The target is serine/threonine protein phosphatase 1 from the Bacteroidota/Chlorobiota group.

Target sequence: MGLIAVGDIHGCLESLNALLDRLNPSSDDHLLFVGDYIDRGPDSRGVIDRLLDLRGSISCTFLRGNHEAMMIDYLDSGAFSLWRMNGGVSTLQSYLKGEGSEVHIPAAHAEFVRDTKLYHETDDFLFVHAGLRPDLTVEENLDQPDEEVLLWERGHLEASGLAWEKTVVCGHTPQPDPISHEKLILIDTGCVYHMKPGMGRLTAVHLPQREFIDVPYADG

Starting nanobody, numbered sequentially along the chain: QVQLVESGGGMVQPGGSLRLSCAASGFTFSYYFMSWVRRAPGKGPEWVSVIVPDGGGTSYADSVEGRFTISRDNAKNTLYLQMNSLKPEDTALYYCARNAMYISLLILDYWGQGTQVTVSS

Modelled complex:
Amino acid sequence: MGLIAVGDIHGCLESLNALLDRLNPSSDDHLLFVGDYIDRGPDSRGVIDRLLDLRGSISCTFLRGNHEAMMIDYLDSGAFSLWRMNGGVSTLQSYLKGEGSEVHIPAAHAEFVRDTKLYHETDDFLFVHAGLRPDLTVEENLDQPDEEVLLWERGHLEASGLAWEKTVVCGHTPQPDPISHEKLILIDTGCVYHMKPGMGRLTAVHLPQREFIDVPYADG
Amino acid sequence: QVQLVESGGGMVQPGGSLRLSCAASGFTFSYYFMSWVRRAPGKGPEWVSVIVPDGGGTSYADSVEGRFTISRDNAKNTLYLQMNSLKPEDTALYYCARNAMYISLLILDYWGQGTQVTVSS
């Protein structure tokens, strides 16, 4: 089984399609997506459609990003302030019916977002959207998991050392190049930020061999 | 060590403008939401505005929306507040503050010393 982890997509459907074409995964592969499927980019709805279709043909794991958590809060309570600041308008616009202001989110899309996992663990890797507390072991982090840490943490990028007993694979924090260290793999290369110098690539990694594959932003 | 240093305060007549700056150091500025908070004489802190890490999204208190503009220059590690159409009730000590990296926008973990804005004739 080949394991392929994919970075933050942020509504970049054509970039996702280009990456999948380049990866050309087989039925023996497992695709893991680190979260942030929606917001900012041009076609959040289209990305969810594509991932649902992909799930029907290839074994997939979908992690929850902080952007999916904000959408869940919106669906559950109508809370929108934080999500709006983080690009939620672009997601809602992708669900508009006709020329009106009425948003229609299909039940299957709401279920997809709600069914995302906070983390995924294998013998050698821990997959999470953002990170873990750098001063605790992976086991300690997961004993009483803190959703805000798993979805928002960036402190491990500033820490002088990582207490982690296995390699953590994450996205969330855009980098011009992926990070590949003993304890940390970071594959968010800022696909949606194509106008920013050094950004604008969608990156995947084959594991355990750490072979990185990317495509440039392809959404227009 | 995290440092936030505000500047640009002063005395101004009603209707005037000021631009506040906040120089940030000791942390990766572009990773954090940043806020302005003010404390008027005899009152507790009042949140004024917040900006997302990449600068693409902002929010304002109702009392300042349309008059104040928050911005950031991540290449210079600097946060700004452009204040227009100032009123006497805007008189306060204005603080630059760093939001904790979690989703709670009301948790501010580091504050500057503040810069005084006085609006009076």

All structures and binding effects here are computed rather than measured.

## Mutant 1: V52L+G56D

Q: True or false: compared with the starting nanobody, V52L+G56D changes binding very little.

A: False; predicted binding deteriorates. In the binder's CDR2, V52 rests against target M85, while G56 has no steady partner. The mutant cannot be placed reliably, so crowding near M85 is only a possible explanation. The start remains the current lead.

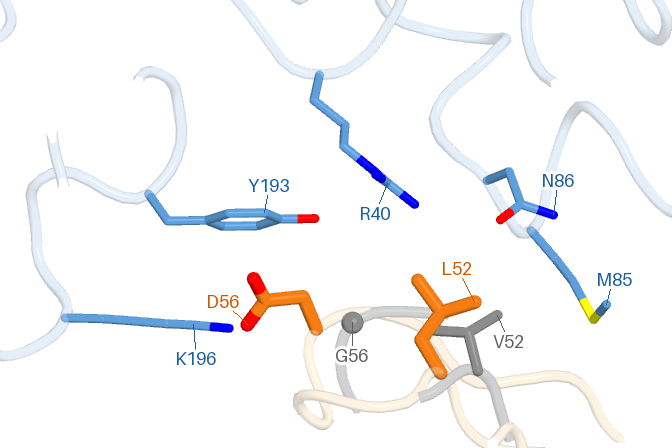
V52L+G56D near target R40, M85, N86 and Y193, with old side chains gray, new ones orange and target residues blue. The close-ups each come from a single predicted structure, whose polar contacts are dashed; only those that persist from model to model count as bonds in the text.

## Mutant 2: P53Y+L105V

Q: Does the P53Y+L105V mutant hold the target more tightly?

A: Seemingly not; its modelled grip loosens. Binder P53 only grazes target R154, but L105 in CDR3 lies against the target's helical L82 and M85. The new contacts are uncertain: valine may fall short of that hydrophobic patch, or losing proline may reshape CDR2.

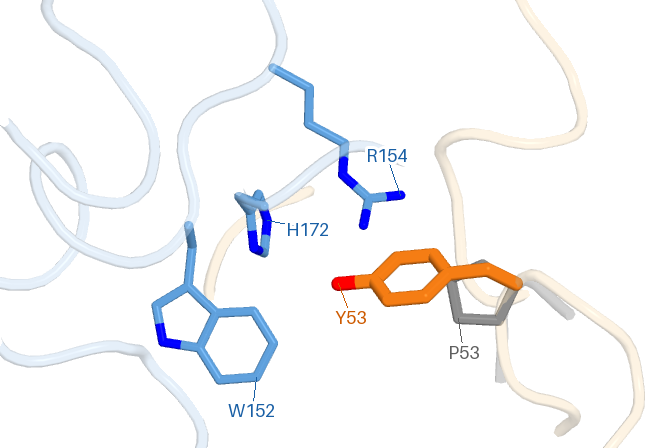
P53Y beside target W152, R154 and H172.

## Mutant 3: V50L+S59Q

Q: Does V50L+S59Q strengthen the binder's hold?

A: No, binding is predicted to weaken. Both original CDR2 residues touch target M85, and both replacements are larger. No dependable pose emerges, but there may be little spare room around that methionine.

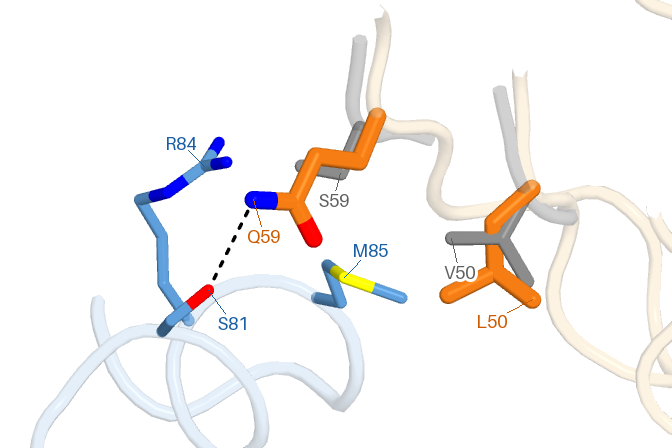
V50L+S59Q with target S81, R84 and M85.

## Mutant 4: M101L

Q: True or false: M101L makes little difference to binding.

A: False; computed binding worsens. M101 in CDR3 lies along target E153 and R154. Leucine's contacts are unresolved, though a branched hydrophobic side chain may fit these charged neighbours less well than flexible methionine.

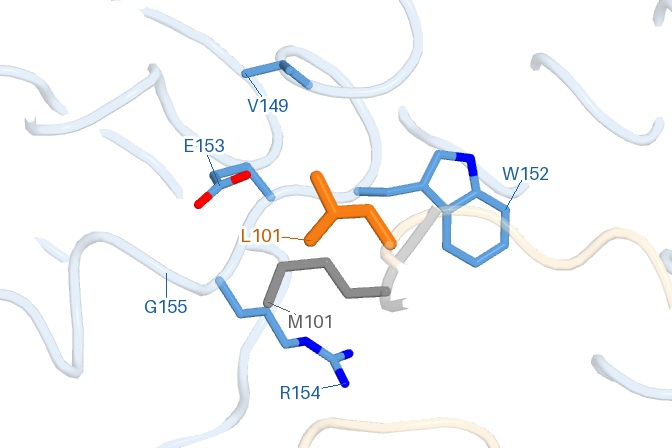
M101L among target V149, W152, E153 and R154.

## Mutant 5: Y32H+D54L

Q: Does Y32H+D54L give a tighter grip?

A: Seemingly not; the predicted grip loosens sharply. In the current lead, Y32 in CDR1 hydrogen-bonds to target E158, and D54 in CDR2 to target Y193. The mutant has no trustworthy placement, but histidine may be too short for the first bond, and leucine's side chain cannot make the second.

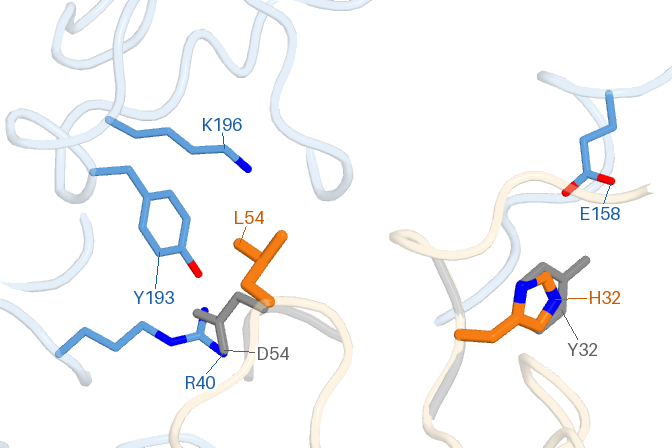
Y32H+D54L laid onto the earlier design's pose, with target R40, E158 and Y193.

## Mutant 6: V52L+I103K

Q: Does V52L+I103K strengthen binding?

A: No, modelled binding gets much weaker. Binder V52 normally meets target M85, and I103 in CDR3 nestles against target L82 and W152. Putting a charge against those nonpolar side chains could be costly, but the new pose is uncertain and V52L may share the blame.

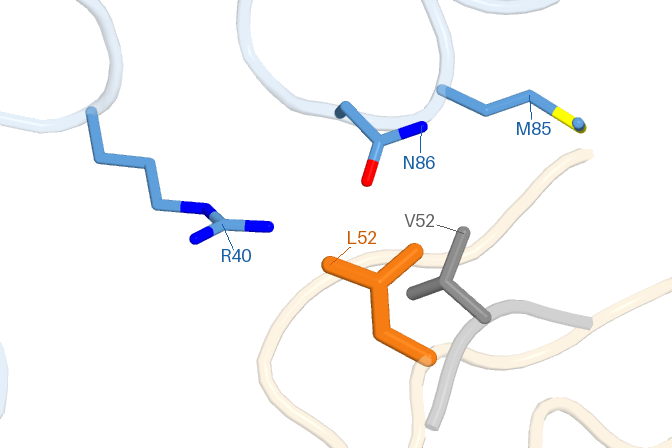
V52L near target R40, M85 and N86.

## Mutant 7: D54Q+G57L

Q: True or false: D54Q+G57L leaves binding nearly unchanged.

A: False; predicted binding deteriorates greatly. Binder D54 both touches and hydrogen-bonds to target Y193, while G57 just brushes target M85. With no reliable mutant complex, we can only infer that glutamine disturbs the bond or leucine strains CDR2.

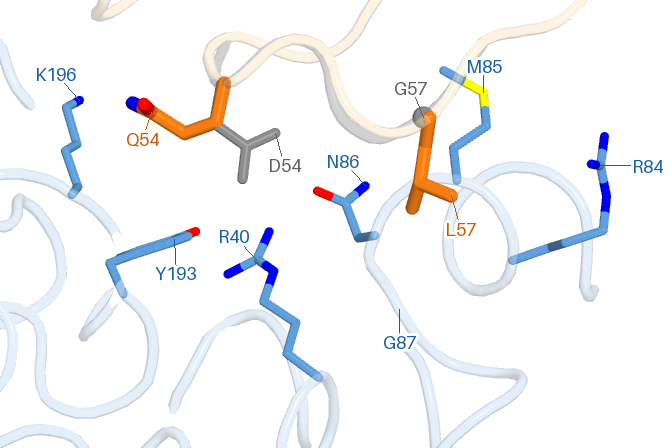
D54Q+G57L laid onto the earlier design's pose, with target R40, M85 and Y193.

## Mutant 8: F27G+M101S

Q: Does the F27G+M101S mutant hold on more tightly?

A: Seemingly yes, by a large predicted margin. Binder position 101 trades contact with target E153 and R154 for a hydrogen bond to target E148. The backbone of binder Y102 now bonds to E148 too, although binder F33 loses touch with target M85.

Small, polar serine may let CDR3 settle against the glutamate. Binder position 27 only skims target E158 before and after, but glycine could help by reshaping CDR1, so the credit belongs to the pair. This becomes the current lead.

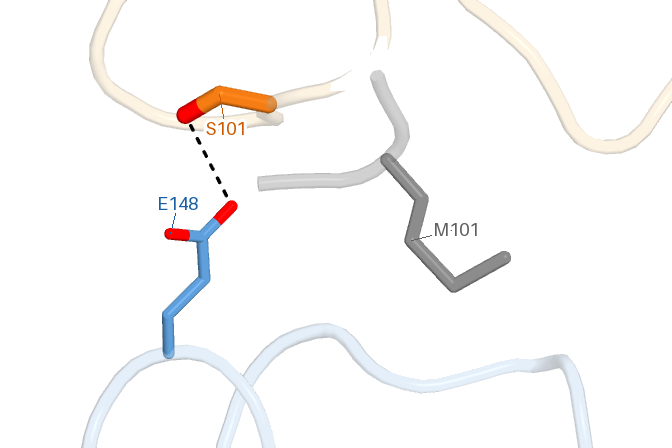
M101S beside target E148, with the old binder laid onto the new pose.

## Mutant 9: S101G+I103V

Q: Does S101G+I103V strengthen the current lead's hold?

A: No, computed binding gets weaker. Binder V103 keeps isoleucine's contacts with target E148 and W152, whereas G101 loses serine's hydrogen bond and hardly reaches E148. The missing hydroxyl is a plausible cause, though the substitutions are not tested separately.

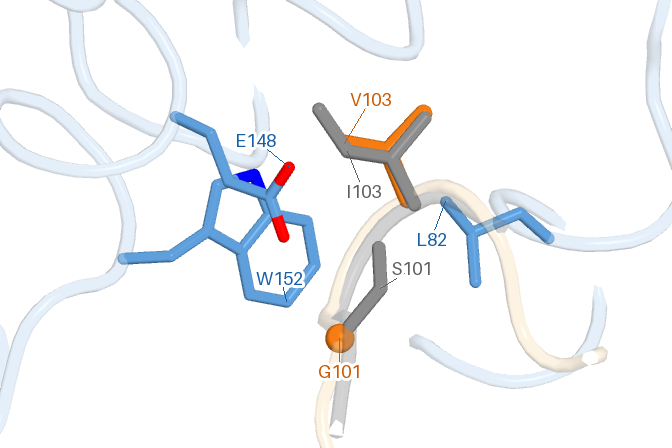
S101G+I103V with target L82, E148 and W152.

## Mutant 10: S104N+L108Y

Q: True or false: S104N+L108Y has little effect on binding.

A: False; predicted binding improves. Neither CDR3 position makes steady contact with the target before or after, so the contacts do not explain the gain. Both substitutions join the current lead.

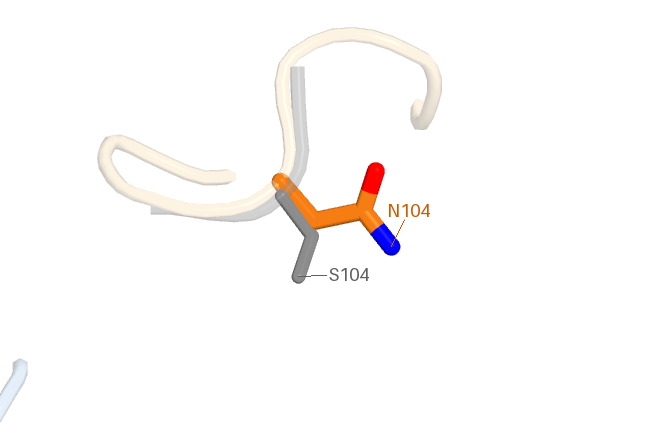
S104N, with no target residue close enough to draw.

## Mutant 11: F33N

Q: Does the F33N mutant grip the target more firmly?

A: Seemingly yes; modelled binding improves. F33 in CDR1 leans on target L82 and W152, while asparagine finds no steady partner. Elsewhere, binder L105 regains contact with target L82 and M85, and binder Y102 stops packing against target E148 but keeps its backbone bond. Removing the ring may let L105 seat better. F33N is carried forward.

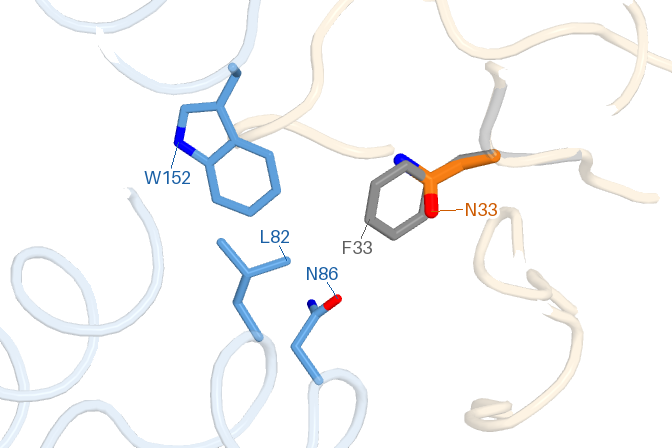
F33N near target L82, N86 and W152.

## Mutant 12: I103T

Q: Does I103T strengthen binding?

A: No, predicted binding stays roughly where it was. Binder I103 sits against target E148 and W152. Threonine keeps the W152 contact, touches target L82 and hydrogen-bonds to E148, perhaps offsetting its smaller hydrophobic surface. The current lead keeps isoleucine.

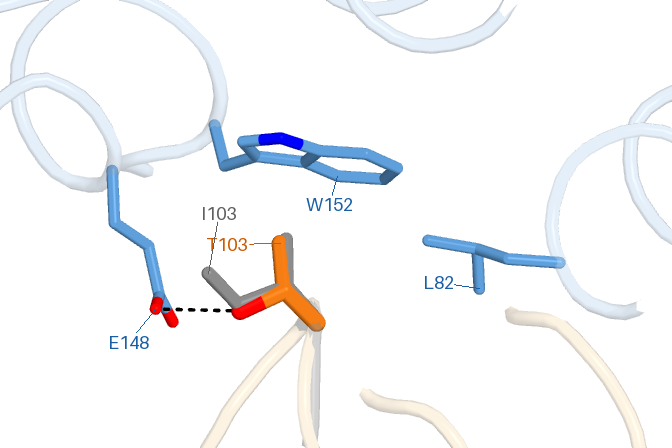
I103T with target L82, E148 and W152.

## Mutant 13: Y31T+D54L

Q: True or false: compared with the current lead, Y31T+D54L changes binding very little.

A: False; computed binding falls steeply. Y31 in CDR1 spans target R154, L157, E158 and T173, with a backbone hydrogen bond to R154. Threonine retains only packing against R154.

Binder D54 has a salt bridge to target R40 and a hydrogen bond to target Y193. Leucine loses both, merely resting on target P174 and Y193. Binder T28 also loses its backbone bond to target E158, and binder Y32 its packing there. Both substitutions probably hurt.

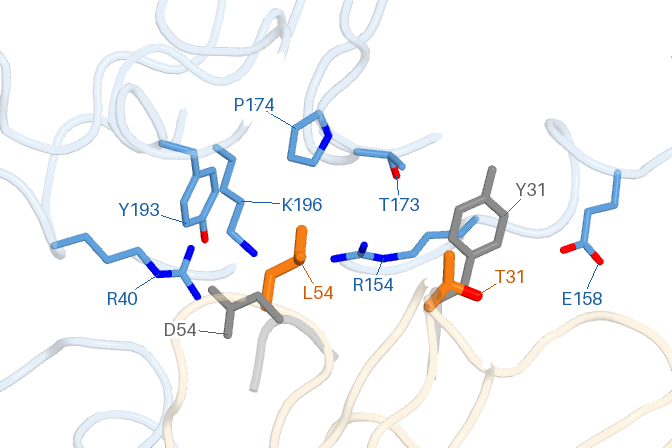
Y31T+D54L with target R40, R154, E158, T173, P174 and Y193.

## Mutant 14: Y31W+L105D

Q: Does the Y31W+L105D mutant hold the target more tightly?

A: Seemingly not; its expected grip is far looser, and its position is uncertain. Tryptophan may be too bulky for binder Y31's seat among target R154, L157, E158 and T173. Replacing binder L105 with aspartate would also bring a charge to the target's hydrophobic L82 and M85.

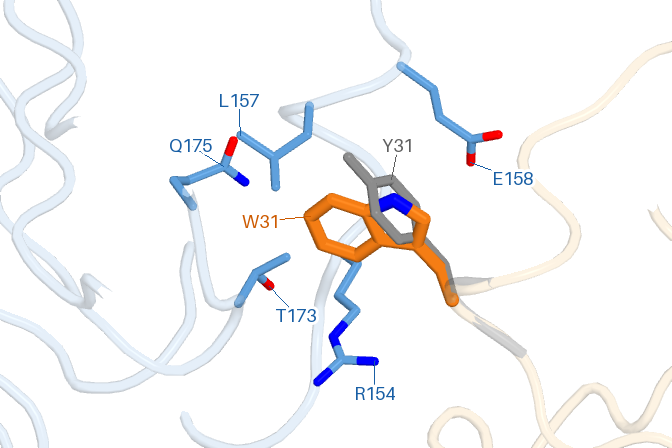
Y31W laid onto the earlier design's pose, with target R154, L157, E158 and T173.

## Mutant 15: Y32A+Y102F

Q: Does Y32A+Y102F strengthen the binder's hold?

A: No, predicted binding gets much weaker. Alanine gives up binder Y32's hydrogen bond and packing with target E158. Binder F102 preserves the backbone bond to target E148 and contact with target W152, and adds packing against E148. That points toward Y32A as the likelier cause without isolating it.

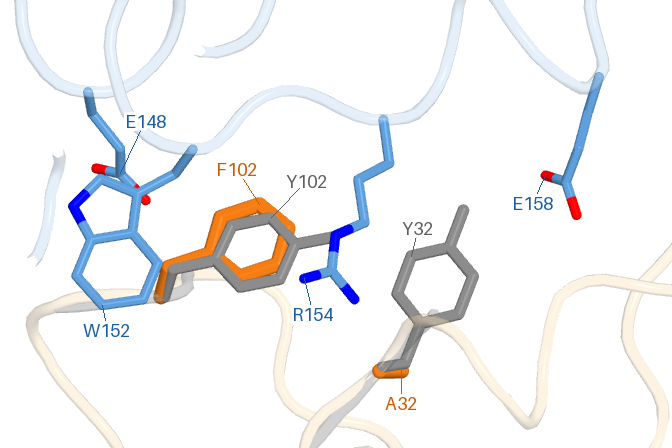
Y32A+Y102F with target E148, W152, R154 and E158.

## Mutant 16: Y102R+I103W

Q: True or false: Y102R+I103W barely alters binding.

A: False; modelled binding deteriorates sharply. Binder R102 keeps tyrosine's links to target E148 and W152 and adds a bond to the W152 backbone, but brings positive charge close to target R154. Binder W103 extends beyond isoleucine's partners, E148 and W152, to target A69, M70 and L82. Repulsion or crowding may outweigh the added contacts.

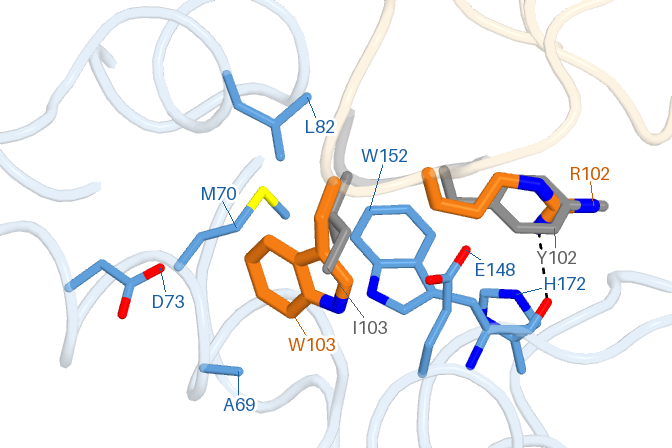
Y102R+I103W among target A69, M70, L82, E148 and W152.

## What this target wants

The best design overall is mutant 11, which carries F27G+F33N+M101S+S104N+L108Y. It has a confidently modelled interface and is predicted to bind far better than the start.

Final sequence: QVQLVESGGGMVQPGGSLRLSCAASGGTFSYYNMSWVRRAPGKGPEWVSVIVPDGGGTSYADSVEGRFTISRDNAKNTLYLQMNSLKPEDTALYYCARNASYINLLIYDYWGQGTQVTVSS

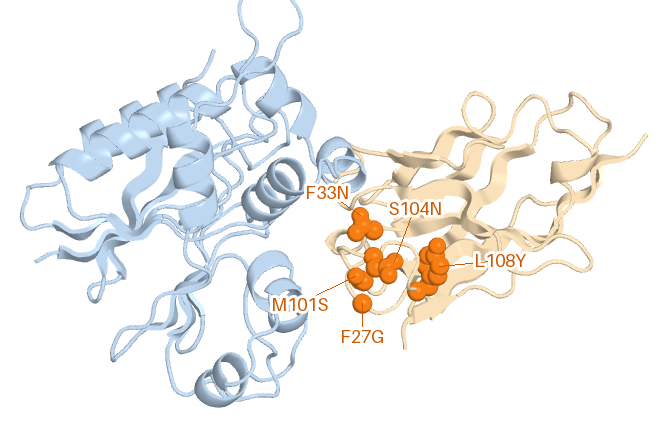
The whole final complex, with the target pale blue, the binder pale orange and side chains that differ from the start as orange spheres.

In CDR1, the predictions favor tyrosines at 31 and 32: one spreads across target R154, L157, E158 and T173, and the other joins binder T28 in hydrogen-bonding to E158. In CDR2, they favor acidic D54 facing the target's loop residues R40 and Y193. The binder's compact V50, V52 and S59 surround target M85, and its T58 backbone bonds to target R84.

In CDR3, they favor small, polar S101, which engages target E148 alongside the backbone of binder Y102. Binder Y102 and I103 cover target W152, with threonine about as good at 103, while hydrophobic L105 meets target L82 and M85. Asparagine is preferred over phenylalanine at binder position 33, and S104N+L108Y helps without steady target contact.

The predictions argue against leucine at binder position 101. Less certainly, because those substitutions come in pairs, they also discourage replacing binder Y31, Y32 or D54, adding bulk around target M85, putting charge at binder positions 103 or 105, and placing a positive side chain near target R154.